Side-chain substitutions in a minibinder against an NYN domain protein

The target is an NYN domain-containing protein from the Patescibacteria group.

Target sequence: MSNQILNFNAKEINWQQWGRIVVFINVANVVYSLRDLGWRMDYKKLQSYFQTQAKLVDIYFYYSTQKDNNGQANLLAMLARRGFRLAVKEVKIITIGKNEVMYKGNCDVELTIDMIDIMPAYDTAVLLSGDSDFAPLVKYVQRRGKRVIVVSTRGHIGRELIQAADRFIWFNWFKNIWNFEA

Starting minibinder sequence: MSIYEDNAEFLRRVFGTAVAVKFLRRRYRRGILSKKDAVELLREILEKVTDPEDRRFVIEVLREVEQ

The predicted pose of the binder on its target:
């Protein structure tokens, strides 16, 4: 009956047709992706956007921080006061070869648990991440009657995630809306 | 099968035992999952898990729930 044609270049979204919305922000992936695109996200503008355009339930903010990054405490406190759901985890740097390091300690597990745990509260999850490791999660919640919109970049989204999502949106569609310096 | 059993098994298969156990503990602490159901589901996980570290964690959470 339904035909899902994934056309990811929409400039106008009728959020009301997606029902109750929860936004899941994989901050490390967003920061990494937007650095390549030349802008930074203002999370207050993102919140205001969804508050005015959608039936916004909650925004989950998954932040990974390195030791000695005290400048982020003010951001996290401000987001908490604005009602963001925060998950914070320390990232560890692991040397795995000569001049090669790995960053360990991400929030993918916490995000996954939360998206499953709160399924009764939403109709559509908006996932700000292009990480294809989330494709099984997307398919899982879809089997339980939920929809997933993925927001990411062309250069950083996996094919499996594009194919799984109900809709894919490029970050640059939101540049004039969510950019910190806009 | 209950929705909690389905979710815990998905998490265990895809993300590992520790994740499934954390999911059940959170639902229990929030009052959504009863003590009886939490114990039952945690014991079912314990029956499937052979890794000593994972088994130790399941037992630790069982002790918390059964207090």

All structures and effects on binding described here are computed by a model, not measured.

The first mutant changes the binder's aspartate 6 to phenylalanine, arginine 26 to alanine and arginine 27 to tyrosine, and it comes out behind the starting design in the prediction. Asp6, in the binder's first helix, forms a salt bridge with the target's Arg144, and its backbone hydrogen-bonds to the target's Tyr140. In the second helix, Arg26 and Arg27 pair with the target's Asp114 and Asp117, respectively. The replacements are all uncharged and cannot form these salt bridges, a likely reason for the loss, although we cannot apportion it among them. The model finds no reliable placement for the mutant, and the starting design remains the baseline.

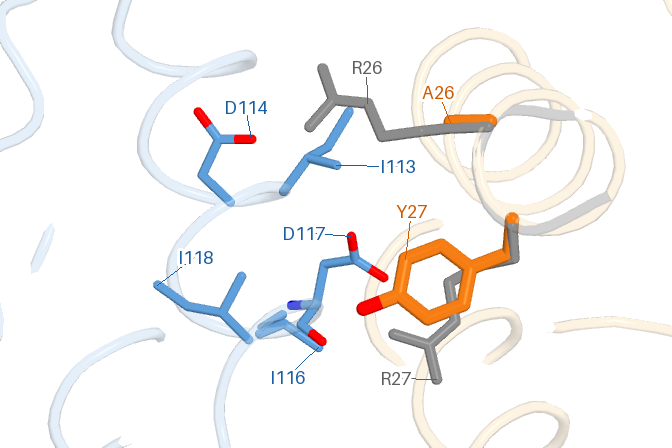
Arginine 27 to tyrosine and arginine 26 to alanine, overlaid on the earlier pose near the target's Ile113, Asp114, Ile116 and Asp117, with old side chains in gray, new ones in orange and target residues in blue. Each close-up shows one of several predicted models, with close polar atoms joined by dashes; some don't hold up in repeat predictions, and the text doesn't count them.

Changing only arginine 26 to glutamine also gives a predicted loss. Glutamine is fairly long and can donate hydrogen bonds, but it has no positive charge to offer the target's Asp114. The mutant's position on the target is uncertain, so its contacts cannot be read. Still, the result suggests that polarity alone does not make up for arginine's charge and reach.

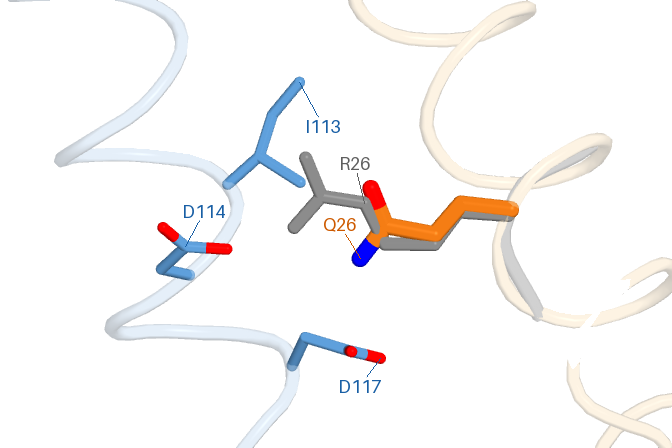
Arginine 26 to glutamine, overlaid on the earlier pose beside the target's Ile113, Asp114 and Asp117.

With valine 14 changed to alanine, the prediction is essentially unchanged. Val14, in the first helix, only grazes the target's Pro136, and the smaller alanine makes no lasting contact. The hydrogen bond from the binder's Asp6 backbone to the target's Tyr140 also disappears. Neither contact seems to contribute much in this design, and the baseline keeps its valine.

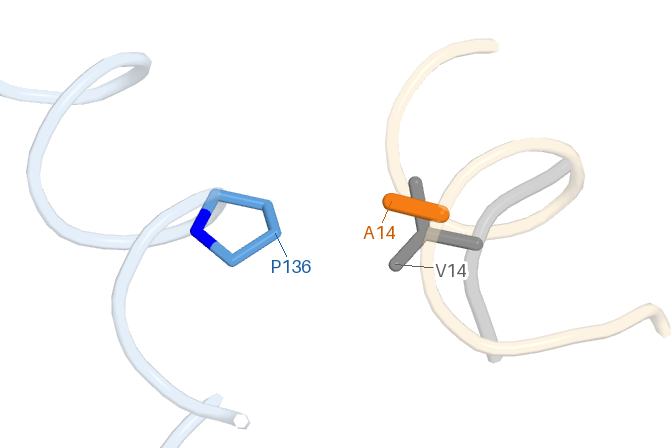
Valine 14 to alanine, next to the target's Pro136.

The next mutant combines aspartate 6 to glutamate, asparagine 7 to histidine and arginine 43 to glutamate. The modelled interface improves greatly. Glu6, one carbon longer than aspartate, keeps the salt bridge with the target's Arg144 but drops the backbone hydrogen bond to Tyr140. His7 preserves asparagine's packing against the target's Ile116 and Tyr140 and its hydrogen bonding to Tyr140, and now lies against Arg144 as well. The binder's Val14 also settles onto the target's Pro136. Position 43, in the third helix, has no steady contact with the target before or after.

Histidine offers a flat ring that can both pack and hydrogen-bond, which plausibly suits a site bordered by tyrosine and arginine. Because the substitutions arrive together, however, none can claim the gain alone. All three enter the baseline.

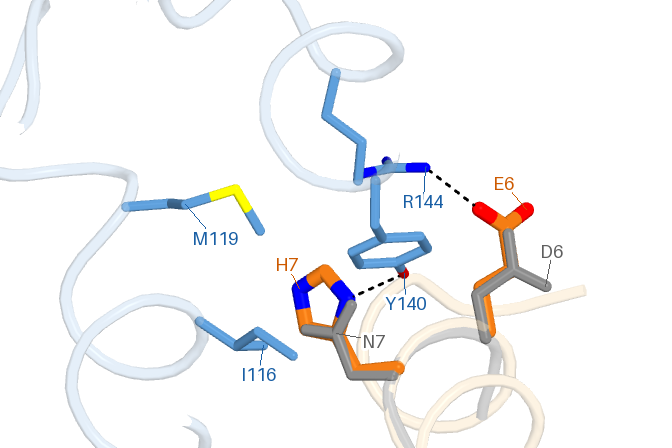
Asparagine 7 to histidine and aspartate 6 to glutamate, with the target's Ile116, Met119, Tyr140 and Arg144.

Histidine 7 to phenylalanine, together with phenylalanine 23 to tryptophan and arginine 30 to lysine, produces a large predicted loss. No dependable pose emerges, so we reason from the baseline. Phenylalanine keeps a ring at position 7 but lacks the nitrogens to hydrogen-bond with the target's Tyr140. Phe23, in the second helix, rests on the target's Ile113, Ile116 and Asp117, where tryptophan may be too bulky. Lysine retains the charge that Arg30 presents to the target's Asp117, but with a shorter reach and a different geometry. Any of these could be responsible.

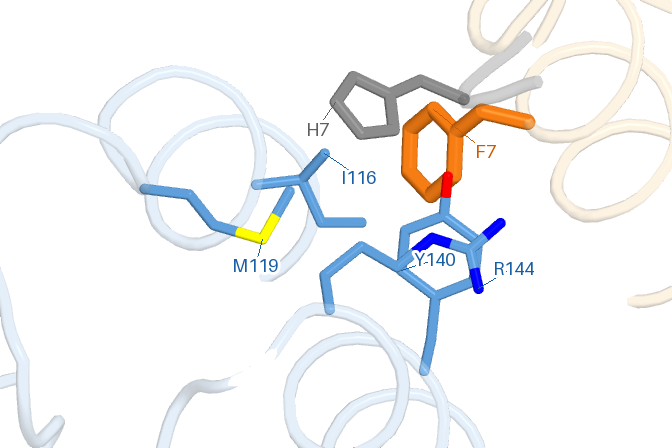
Histidine 7 to phenylalanine, with the target's Ile116, Met119, Tyr140 and Arg144.

A mutant carrying just histidine 7 to lysine is predicted to bind much more weakly. Here the loss belongs to one position, although the model cannot say where the mutant sits. Lysine replaces a compact ring with a flexible chain and would bring a positive charge close to the target's Arg144. Asparagine and histidine both pack here while hydrogen-bonding to the target's Tyr140, so the site appears to prefer a compact, neutral, polar group.

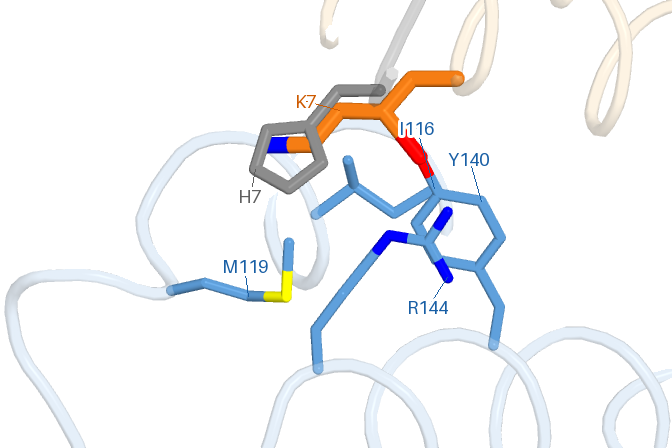
Histidine 7 to lysine, among the target's Ile116, Met119, Tyr140 and Arg144.

Arginine 26 to glutamine, now made in the baseline that carries Glu6, His7 and Glu43, comes out behind in the prediction. This time the contacts can be compared directly. Arg26 lies against the target's Ile113 and forms a salt bridge with Asp114, whereas Gln26 merely brushes both. Seeing a loss in two backgrounds strengthens the inference that this position needs a long, positively charged side chain.

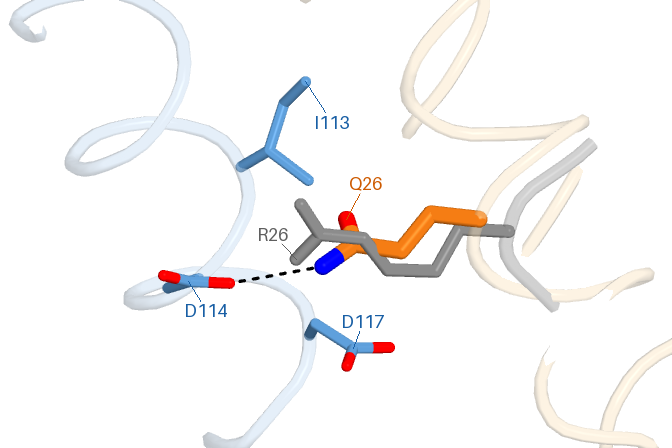
Arginine 26 to glutamine, near the target's Ile113, Asp114 and Asp117.

When glutamate 6 goes to methionine, phenylalanine 10 to tryptophan and valine 19 to lysine, the modelled interface deteriorates sharply. Methionine cannot pair with the target's Arg144 as Glu6 does. Phe10, in the first helix, fits against the target's Ile116, Pro136 and Tyr140, which may leave too little room for tryptophan. Val19, in the second helix, covers the target's Val109 and Ile113, a nonpolar patch ill suited to a charge. With three changes and no trustworthy pose, these remain candidate explanations.

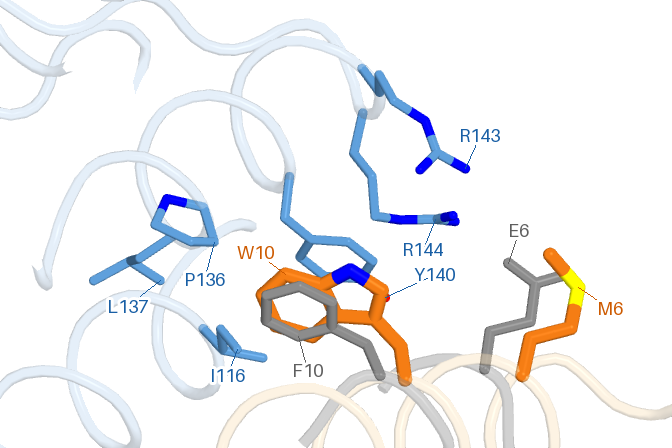
Phenylalanine 10 to tryptophan and glutamate 6 to methionine, overlaid on the earlier pose near the target's Ile116, Pro136, Tyr140 and Arg144.

Phenylalanine 15 to tyrosine gives a predicted gain. Phe15, in the first helix, packs against the target's Thr112. Tyr15 keeps that contact, adds packing against Leu137 and hydrogen-bonds to the target's backbone at Asp133 and Leu137. The two side chains differ only by a hydroxyl, which can both donate and accept hydrogen bonds. The gain probably comes from giving the target's backbone groups a partner while leaving the ring's packing intact. Tyr15 is carried forward.

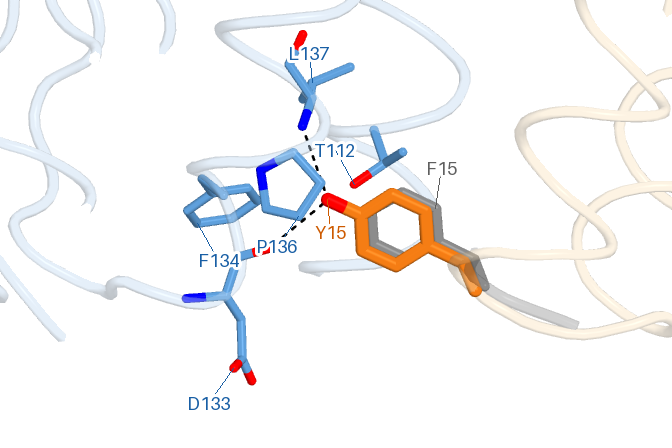
Phenylalanine 15 to tyrosine, with the target's Thr112, Asp133, Pro136 and Leu137.

Next, tyrosine 4 becomes aspartate, and the mutant comes out far ahead in the prediction. Neither residue makes steady contact with the target, and the differences appear on the binder's second helix instead. Arg26 gains a salt bridge to the target's Asp117 and leaves Ile113, while Arg30 takes over from Arg27 in packing against Asp117. These shifts do not clearly explain so large an effect. Aspartate near the start of a helix often stabilizes it by complementing the helix dipole, but that is only a conjecture here. Asp4 joins the baseline.

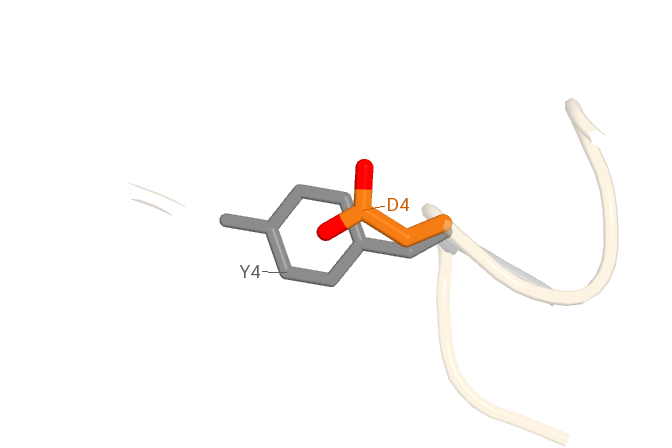
Tyrosine 4 to aspartate, with no target residue close enough to be drawn.

Substituting phenylalanine 23 to glutamate leads to a large predicted loss, and the model no longer places the binder with confidence. The ring of Phe23 covers the target's Ile113 and Ile116 and touches Asp117. Glutamate would remove that cover and set a negative charge beside an aspartate. Poorer packing and charge repulsion probably both contribute.

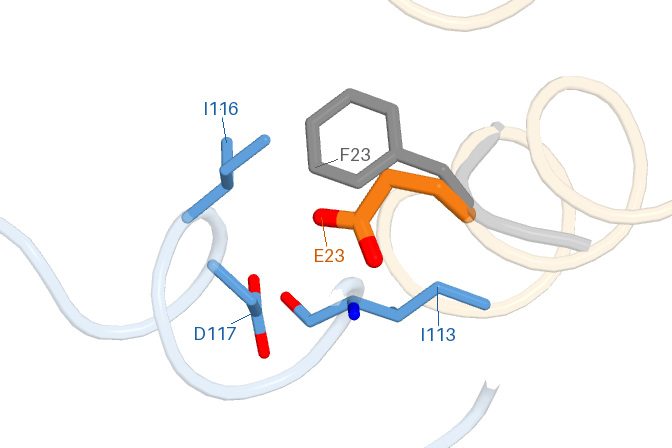
Phenylalanine 23 to glutamate, overlaid on the earlier pose against the target's Ile113, Ile116 and Asp117.

With phenylalanine 10 changed to isoleucine, the binder is predicted to bind far more weakly. In the current baseline, Phe10 spans the target's Ile116, Pro136, Leu137 and Tyr140, whereas Ile10 reaches only Tyr140. The binder's Ile3 and His7 also lose their packing against the target's Arg144, and Arg30 its packing against Asp117. Since isoleucine is also hydrophobic, the ring's size and shape seem to be what counts, and removing it appears to loosen other parts of the interface.

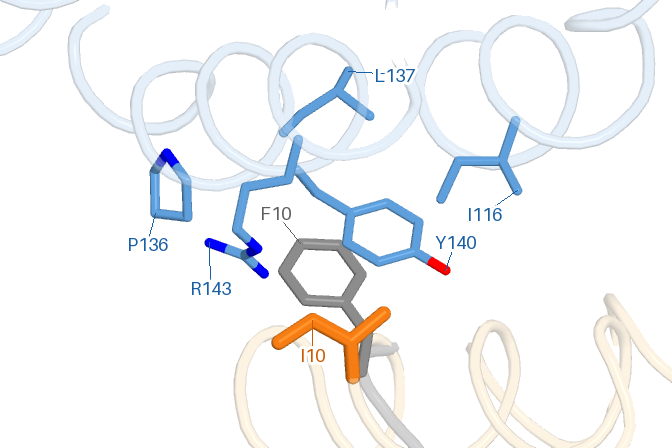
Phenylalanine 10 to isoleucine, with the target's Ile116, Pro136, Leu137 and Tyr140.

The modelled interface deteriorates badly when tyrosine 15 goes to proline. Proline has neither the ring that packs against the target's Thr112 and Leu137 nor the hydroxyl that reaches the backbone of Asp133 and Leu137. It also lacks an amide hydrogen and may distort the binder's first helix. The pose is too uncertain to distinguish lost contacts from a disturbed fold.

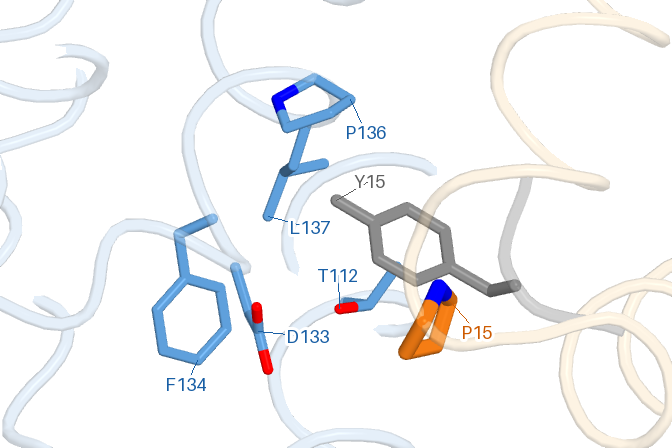
Tyrosine 15 to proline, near the target's Thr112, Asp133, Pro136 and Leu137.

Lysine 22 to isoleucine falls far behind in the prediction. Lys22, in the second helix, packs against the target's Ile113 and lies close to the like charge of Lys89, on a target strand. Ile22 keeps the packing and removes that apparent repulsion, so the local contacts do not account for the loss. Elsewhere, the binder's Arg26 trades its salt bridge with the target's Asp117 for contact with Ile113, and Ile3 and His7 no longer pack against the target's Arg144. The binder may have shifted slightly. A nearby like charge is evidently not always worth removing.

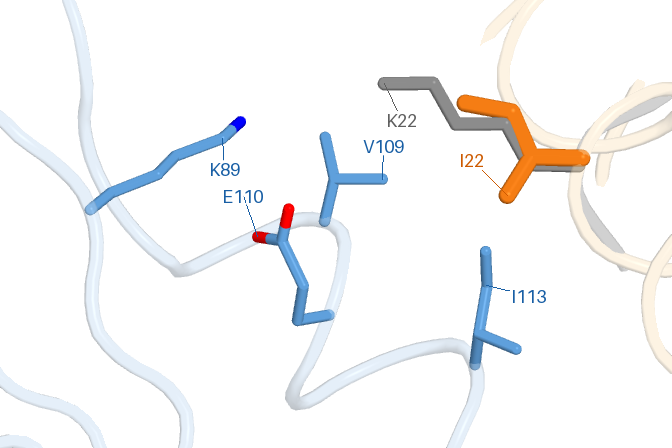
Lysine 22 to isoleucine, with the target's Lys89, Val109, Glu110 and Ile113.

Combining glutamate 6 to threonine, tyrosine 15 to leucine and phenylalanine 23 to serine results in a large predicted loss, with no reliable pose. Threonine cannot form a salt bridge with the target's Arg144, leucine has no hydroxyl for the backbone at Asp133 and Leu137, and serine is too small to cover Ile113 and Ile116. Each removes something the baseline uses, but their separate costs are unknown.

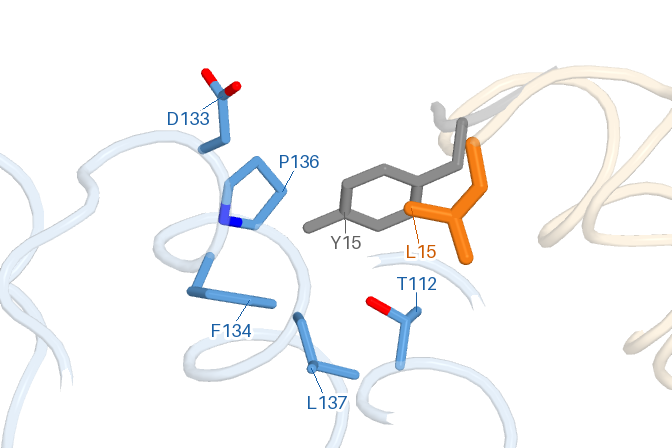
Tyrosine 15 to leucine, overlaid on the earlier pose near the target's Thr112, Asp133 and Leu137.

The best design overall is therefore the baseline carrying Asp4, Glu6, His7, Tyr15 and Glu43. Its interface is modelled with confidence, and it is predicted to bind much more tightly than the starting design.

Final sequence: MSIDEEHAEFLRRVYGTAVAVKFLRRRYRRGILSKKDAVELLEEILEKVTDPEDRRFVIEVLREVEQ

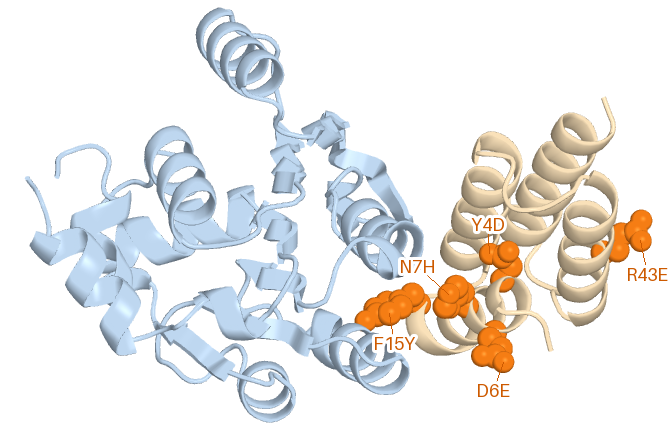
The final complex, with the target in pale blue, the binder in pale orange and the side chains that differ from the start as orange spheres.

For this target, the predictions favor a binder that covers a largely nonpolar helical surface and pairs with the charges around it. Phenylalanine suits binder position 10, against the target's Ile116, Pro136, Leu137 and Tyr140, and position 23, over Ile113 and Ile116. The binder's Leu11 and Val19 extend this packing. Position 15 does best with tyrosine, whose hydroxyl reaches the target's backbone. The favored design has an acid at position 6 and histidine at 7, facing the target's Arg144 and Tyr140, and arginines at 26, 27 and 30, facing its Asp114 and Asp117. Of those arginines, only Arg26 is tested alone.

The predictions also favor Asp4 and Lys22, for reasons the contacts leave unclear. They argue against lysine at 7, a smaller aliphatic side chain at 10, proline at 15, isoleucine at 22, a negative charge at 23 and the loss of the positive charge at 26.